Engineer: The target is the UPF0102 protein Mnod_0024 from Methylobacterium nodulans, and the binder is a nanobody. The site spans an arginine-rich helical stretch, neighboring strands and loops, and the target's C-terminal tail.

The target sequence is MTRTDDPAARRRRATYLRGHGAERLALLALLLKGYRPLARRFAAAGGEIDLVMRRGSVIAFVEVKARPTLDAAAAAIDARKRRAFSRAARAWIARHPWSAGLTLRADAVFVAPRRWPRHLVSAFDLEPS

The starting nanobody is EVQLVESGGGVVQPGGSLRLSCAASGFTFGIKGMYWYRQAAGIERELIAAITNDGFTDYVDSVKGRFTISRDNSENTMYLQMNSLRAEDTGLYYCARLLTLRPSANQATYKLSWGQGTLVTVSS

The predicted pose of the binder on its target:
Amino acid sequence: MTRTDDPAARRRRATYLRGHGAERLALLALLLKGYRPLARRFAAAGGEIDLVMRRGSVIAFVEVKARPTLDAAAAAIDARKRRAFSRAARAWIARHPWSAGLTLRADAVFVAPRRWPRHLVSAFDLEPS
Amino acid sequence: EVQLVESGGGVVQPGGSLRLSCAASGFTFGIKGMYWYRQAAGIERELIAAITNDGFTDYVDSVKGRFTISRDNSENTMYLQMNSLRAEDTGLYYCARLLTLRPSANQATYKLSWGQGTLVTVSS
Repeated sequence: MTRTDDPAARRRRATYLRGHGAERLALLALLLKGYRPLARRFAAAGGEIDLVMRRGSVIAFVEVKARPTLDAAAAAIDARKRRAFSRAARAWIARHPWSAGLTLRADAVFVAPRRWPRHLVSAFDLEPS
Repeated sequence: EVQLVESGGGVVQPGGSLRLSCAASGFTFGIKGMYWYRQAAGIERELIAAITNDGFTDYVDSVKGRFTISRDNSENTMYLQMNSLRAEDTGLYYCARLLTLRPSANQATYKLSWGQGTLVTVSS
């Protein structure tokens, strides 16, 4: 059986590795700060959260953003994406009622080539209900 | 005062269907996500379905394809259509809403507000 190099499969693999690479660096940076992972690539309610992390009494819902430079890191997350992210966060919370009383936060981690990831605590507010 | 009142529970044979309703009052229903939980004897309450104010739905694996959550914002009512019921679906069914508490701009916690529950019994 001949091995087949499907261009679409190669492209998907390359895209996965680039996204996975930024996520791996973000995860490493957060682990070194004492965060532990609760979920990765959590998808629900039409939204997705790259990392759900916990440190002590805080649960951080994390968006990982790959950028050409960290100078572009201040770009705002548009309202539609914030709503989708918030829907996914609420879905996670509803599945984990033990998290009642913990502090909930939406963070961003910016990843650029040859730069250590920049962790922005409370990068945006979680949309209420 | 917030009130959530479940109804539609009853006794049904395995494979049967029931439709639960949750009538809501005391808050702006159309802007809130709503949830169904269930509690079997000796087990903690578990989420089974969720619906956002703009219609996105989510289900736990054990009910996917059998249960459908829906809402009618003009009637302030949420529904749970339960098909292909099994003995393990027996329990007390609660509707709930998630209240997000924001003591400061960058800090949130939450609590769940519950109804009284409606009993579903699946038996021969």

Analyst: All structures here are models, and the binding effects are predicted from them rather than measured. Numbering runs sequentially along each chain, with no antibody scheme.

Engineer: The first step swaps the nanobody's isoleucine 31 to leucine and tyrosine 35 to asparagine, both in CDR1. What happens?

Analyst: The pair is predicted to diminish binding greatly, so the starting design remains the current lead. There, Ile31 makes a backbone hydrogen bond to target Ser129, and Tyr35 rests against target Ala94. The variant cannot be placed reliably, so its contacts are unknown. Losing the aromatic ring against the helix is a plausible cause, but neither swap is isolated.

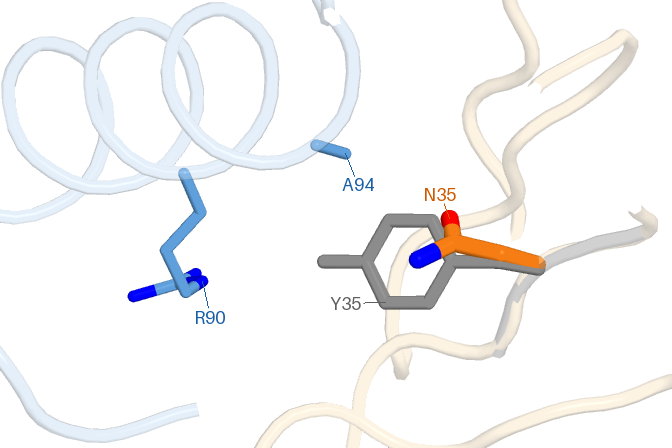
Tyrosine 35 to asparagine, overlaid on the earlier pose, with the old side chain gray, the new one orange, and target Arg90 and Ala94 blue. In every panel, a dashed line is a polar contact in that particular model; the text counts only contacts that most of the models share.

Engineer: What about threonine 100 to leucine and asparagine 106 to arginine, in CDR3?

Analyst: That comes out ahead, and both swaps are kept. Thr100 only grazes target Pro128, whereas the larger leucine settles against it. Asn106 touches target Ser122; arginine also reaches Phe124, bonds to the Ala123 backbone and forms a salt bridge with Asp125, which binder Arg102 gives up. Either swap could account for the gain.

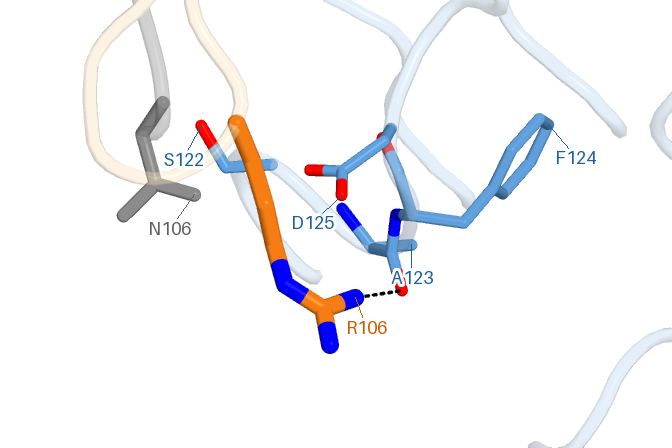
Asparagine 106 to arginine, beside target Ser122, Ala123, Phe124 and Asp125.

Engineer: And proline 103 to lysine, in the same loop?

Analyst: This is predicted to boost binding greatly, and it joins the current lead. The proline has no stable contact, while lysine hydrogen-bonds to Thr103 on a target strand. Removing proline's backbone constraint may also help the loop fit. The gain comes even though binder Arg106 loses its salt bridge to target Asp125.

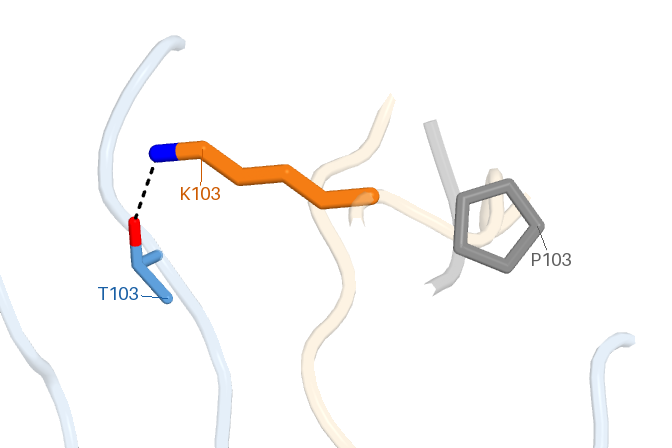
Proline 103 to lysine, beside the target's Thr103.

Engineer: How about asparagine 53 to proline in CDR2, with alanine 105 to valine and arginine 106 to lysine in CDR3?

Analyst: Together they are expected to hurt, and are dropped. Positions 53 and 105 lose faint contacts with target Ser129 and Asp125, respectively. Lys106 stays on the tail but misses target Ala123, and binder Thr52 leaves target Arg87. Proline might distort CDR2, though the blame cannot be assigned.

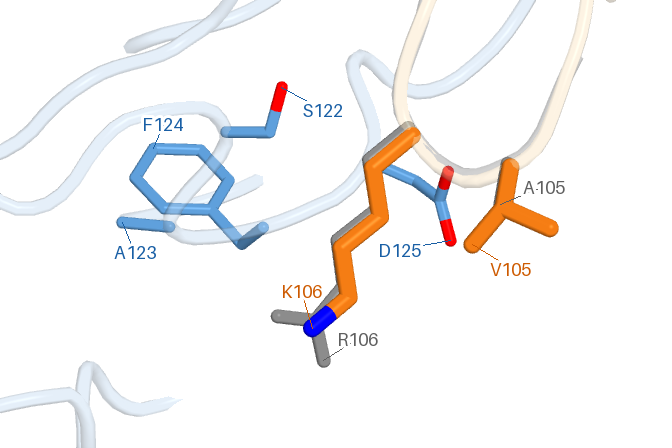
Arginine 106 to lysine and alanine 105 to valine, with target Ser122 through Asp125.

Engineer: What do isoleucine 31 to aspartate and arginine 102 to lysine do?

Analyst: Predicted binding is essentially unchanged, so the current lead stays. Asp31 merely brushes target Ser129, without the earlier backbone hydrogen bond, and neither residue at 102 holds a lasting contact. Binder Leu100 picks up target Leu126. Neither swapped side chain looks central here.

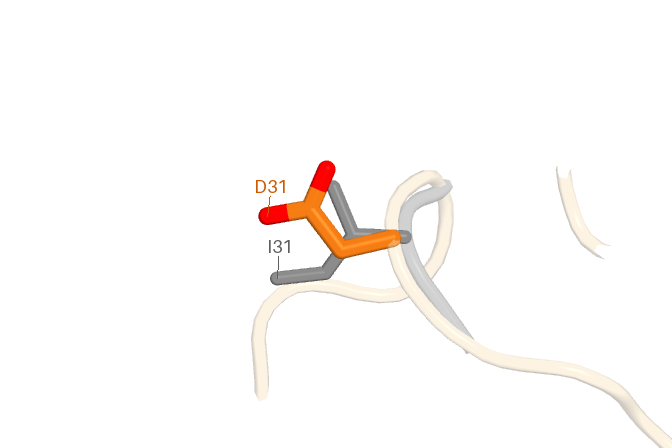
Isoleucine 31 to aspartate, with no target residue near enough to draw.

Engineer: Next come glycine 33 to aspartate in CDR1, and alanine 108 to valine and tyrosine 110 to histidine in CDR3.

Analyst: The trio comes out ahead in the prediction and is carried forward. Where glycine hardly reaches target Ser129, Asp33 contacts it, makes a backbone hydrogen bond to it and pairs its negative charge with target Arg90. Val108 keeps the backbone pairing with target Leu104 and adds hydrophobic contact. His110 occupies tyrosine's niche among target Ile93, Ser99, Ala100 and Leu104, giving up bonds to the His96 and Pro97 backbones but lying against Pro97. This step alone cannot divide the credit.

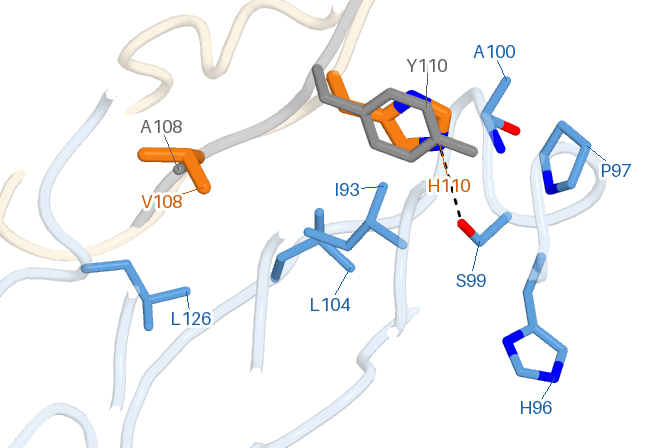
Tyrosine 110 to histidine and alanine 108 to valine, with target residues including Ile93, Pro97, Ser99 and Leu104.

Engineer: Suppose we take aspartate 54 to glutamate in CDR2, with arginine 106 to glycine?

Analyst: The prediction is about level, and neither is kept. Glu54 preserves the salt bridge to target Arg87 and adds packing. Gly106 loses arginine's spread over target Ser122 through Asp125, making just a backbone bond to Asp125. Either that spread is worth less than it appears, or glutamate compensates.

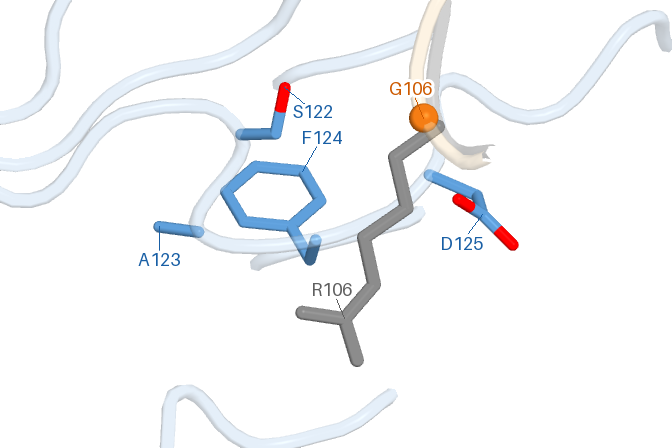
Arginine 106 to glycine, alongside target Ser122 through Asp125.

Engineer: What about aspartate 33 to tyrosine with histidine 110 to phenylalanine?

Analyst: That falls far behind the current lead. Tyr33 lies against target Arg87 and Arg90 but loses the salt bridge and the hold on Ser129. Phe110 still touches target Ile93 and Leu104, but its ring cannot hydrogen-bond, and the links to Ser99 and Ala100 vanish. Binder Leu100, Lys103 and Arg106 also lose contacts. Aromatic bulk seems a poor substitute for these polar interactions.

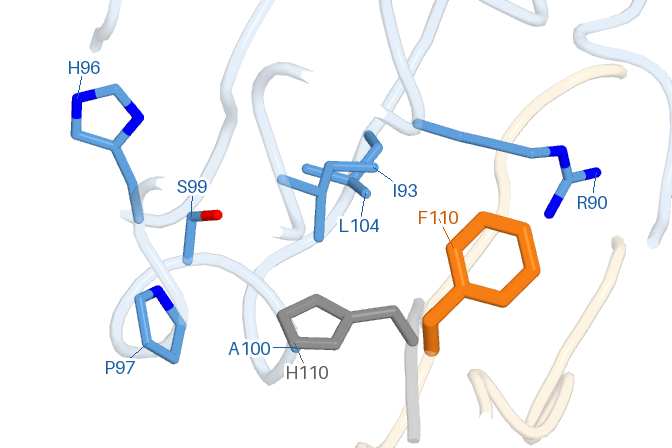
Histidine 110 to phenylalanine, among target residues including Arg90, Ile93, Ser99 and Ala100.

Engineer: And leucine 100 to valine alone?

Analyst: It is predicted to diminish binding sharply, so leucine stays. In the current lead, Leu100 leans on target Arg90; valine loses that contact and only skims Pro128. Binder His110 also slips from target Pro97, and Arg106 loses packing against target Ala123. Both side chains are hydrophobic, so reach and shape probably make the difference.

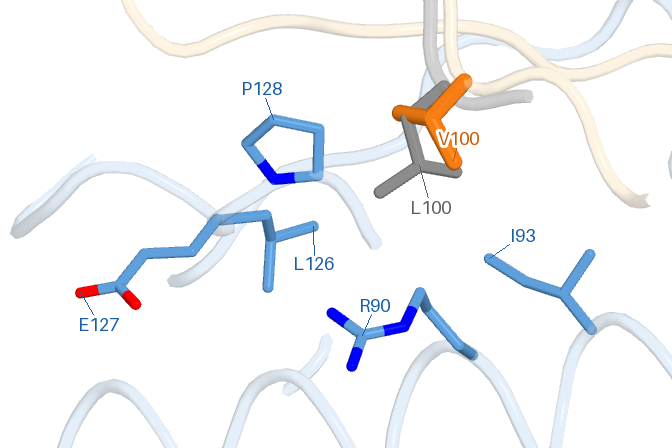
Leucine 100 to valine, near target Arg90, Ile93 and Leu126 through Pro128.

Engineer: How does aspartate 33 to tyrosine fare with tyrosine 59 to leucine, in CDR2?

Analyst: It comes out behind and is set aside. Tyr33 again trades the target Arg90 salt bridge and Ser129 contacts for packing against Arg87 and Arg90, while binder Asp54 loses its bridge to target Arg87. Position 59 gives up only a marginal touch on target Arg95. That suggests aspartate matters at 33, without isolating it.

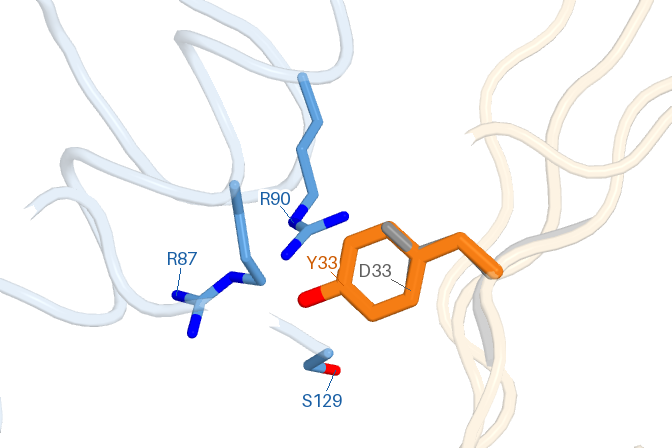
Aspartate 33 to tyrosine, with target Arg87, Arg90 and Ser129.

Engineer: What of leucine 98 to glutamine plus leucine 100 to valine, in CDR3?

Analyst: They are expected to hurt badly, and both leucines remain. Leu98 sits against target Arg90 and Ile93; glutamine keeps Ile93 and bonds to the Arg90 backbone instead. Val100 has no persistent contact. Since valine alone is already very costly, glutamine's own effect is unclear.

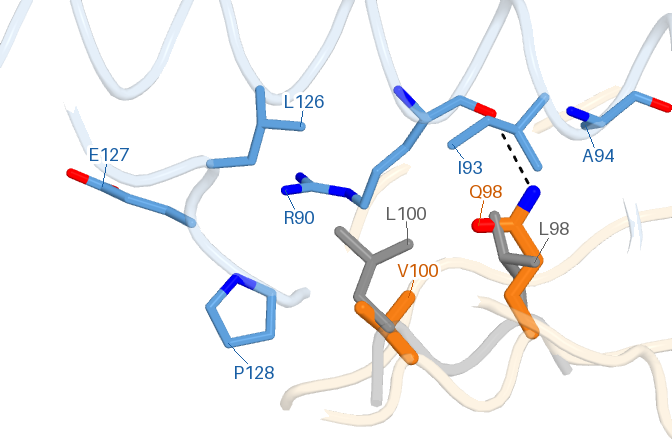
Leucine 98 to glutamine and leucine 100 to valine, near target residues including Arg90, Ile93 and Pro128.

Engineer: What if we return histidine 110 to tyrosine?

Analyst: The reversal is predicted to diminish binding, so histidine stays. Tyrosine keeps target Ile93 and Leu104 and gains a backbone bond to Gly101, but loses Pro97, Ser99 and Ala100. Binder Leu100 also leaves target Arg90, and binder Lys103 loses its hydrogen bond. This isolates a preference for histidine in the current lead, perhaps because the smaller polar ring lets the whole loop seat better.

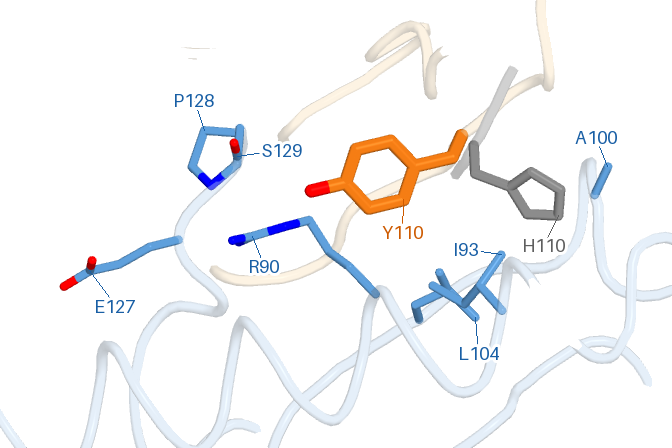
Histidine 110 to tyrosine, with target residues including Ile93, Ala100 and Leu104.

Engineer: In CDR2, what about aspartate 54 to serine and aspartate 58 to alanine?

Analyst: The variant lands far behind in the prediction and is discarded. The aspartates form salt bridges with target Arg87 and Arg95, respectively, and neither replacement keeps a firm contact. Binder Phe56 also comes off target Gly46 and Arg87. Removing both negative charges likely spoils the match to this positive surface.

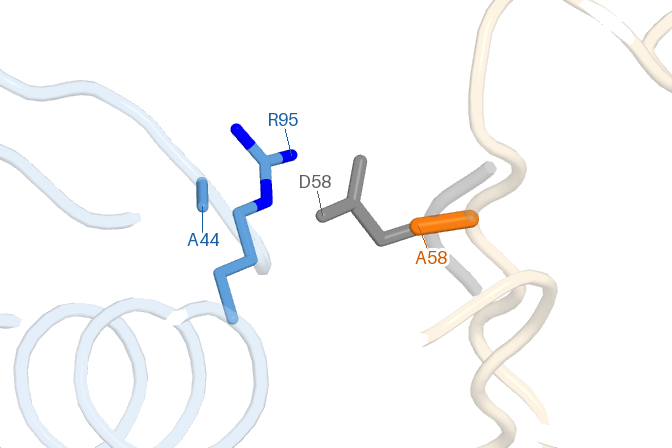
Aspartate 58 to alanine, near target Ala44 and Arg95.

Engineer: And threonine 52 to isoleucine, also in CDR2?

Analyst: Expected binding hardly moves, and threonine is retained. Thr52 touches target Arg87, and isoleucine adds Ala45 and Ala91. Binder Asn53 gains contacts too, but Asp54 loses its salt bridge to target Arg87. The gains and the loss may cancel.

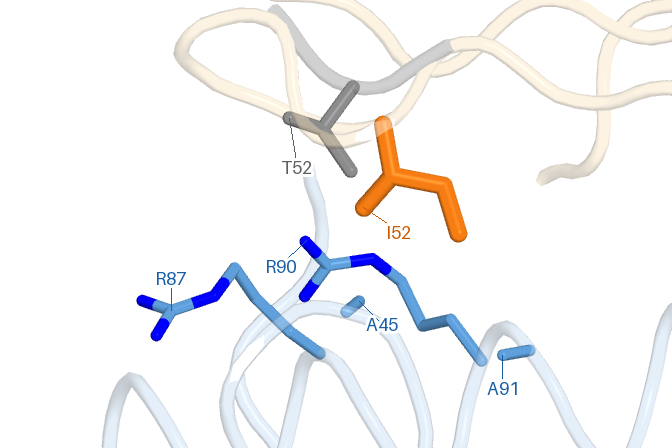
Threonine 52 to isoleucine, among target Ala45, Arg87, Arg90 and Ala91.

Engineer: How about phenylalanine 56 to tyrosine in CDR2, with histidine 110 to phenylalanine?

Analyst: This step is expected to hurt, so the current lead holds. Tyr56 covers the same target residues as phenylalanine: Ala45, Gly46 and Arg87. Phe110 gains target Gly101 and Pro128 but loses Pro97, Ser99 and Ala100, and other CDR3 contacts fall away again. Position 110 is therefore the likelier cause.

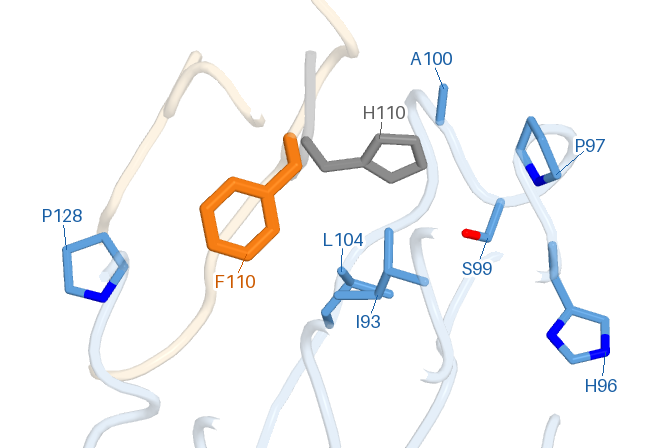
Histidine 110 to phenylalanine, with target residues including Pro97, Ser99, Ala100 and Pro128.

Engineer: What does aspartate 58 to tryptophan do?

Analyst: It comes out about even in the prediction and is not adopted. The salt bridge to target Arg95 gives way to tryptophan lying against that residue. Aromatic rings can pair favorably with arginine, which may offset the lost charge in a way alanine could not.

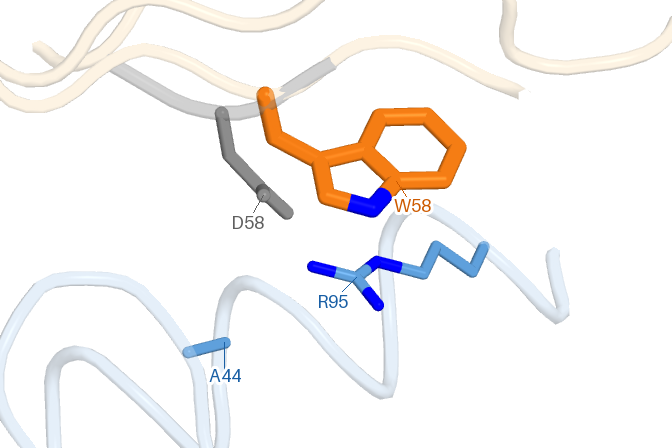
Aspartate 58 to tryptophan, beside target Ala44 and Arg95.

Engineer: Which design is best overall?

Analyst: The one from the sixth step, which comes out far ahead of the start and has a confidently modelled interface. It carries glycine 33 to aspartate, threonine 100 to leucine, proline 103 to lysine, asparagine 106 to arginine, alanine 108 to valine and tyrosine 110 to histidine.

Its sequence is EVQLVESGGGVVQPGGSLRLSCAASGFTFGIKDMYWYRQAAGIERELIAAITNDGFTDYVDSVKGRFTISRDNSENTMYLQMNSLRAEDTGLYYCARLLLLRKSARQVTHKLSWGQGTLVTVSS

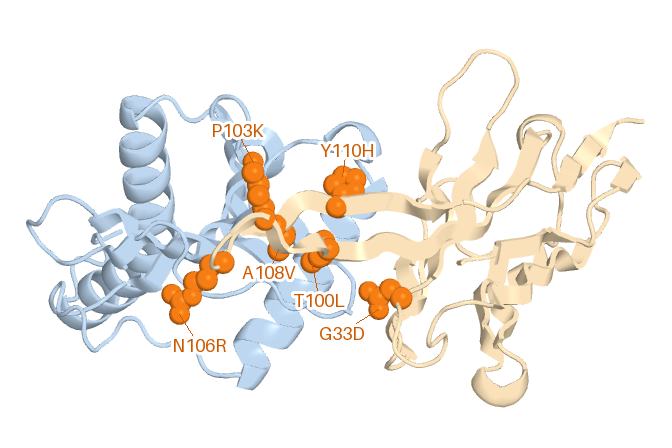
The final complex, with the target pale blue, the binder pale orange and side chains changed from the start as orange spheres.

Engineer: So what does this target want from a binder?

Analyst: The predictions favor acidic side chains facing the target's helical arginines: binder Asp33 for Arg90, Asp54 for Arg87 and Asp58 for Arg95. Glutamate at 54 appears tolerable, as does tryptophan at 58. Nonpolar contact accompanies those charges, with binder Tyr35 and framework Leu47 on target Ala94, binder Phe56 on target Ala45 and Gly46, and leucines at 98 and 100 along the helix.

The clearest single-swap evidence is in CDR3, where the predictions favor leucine's reach at 100, a flexible, hydrogen-bonding lysine over proline at 103, and histidine's compact polar ring at 110. Binder Val108 pairs backbones with target Leu104, while binder Arg106 covers the tail but may be dispensable.

The predictions argue against shortening 100 to valine, placing tyrosine or phenylalanine at 110, or stripping both CDR2 acids together. Tyrosine at 33 and asparagine at 35 also look risky, though each appears only alongside another swap.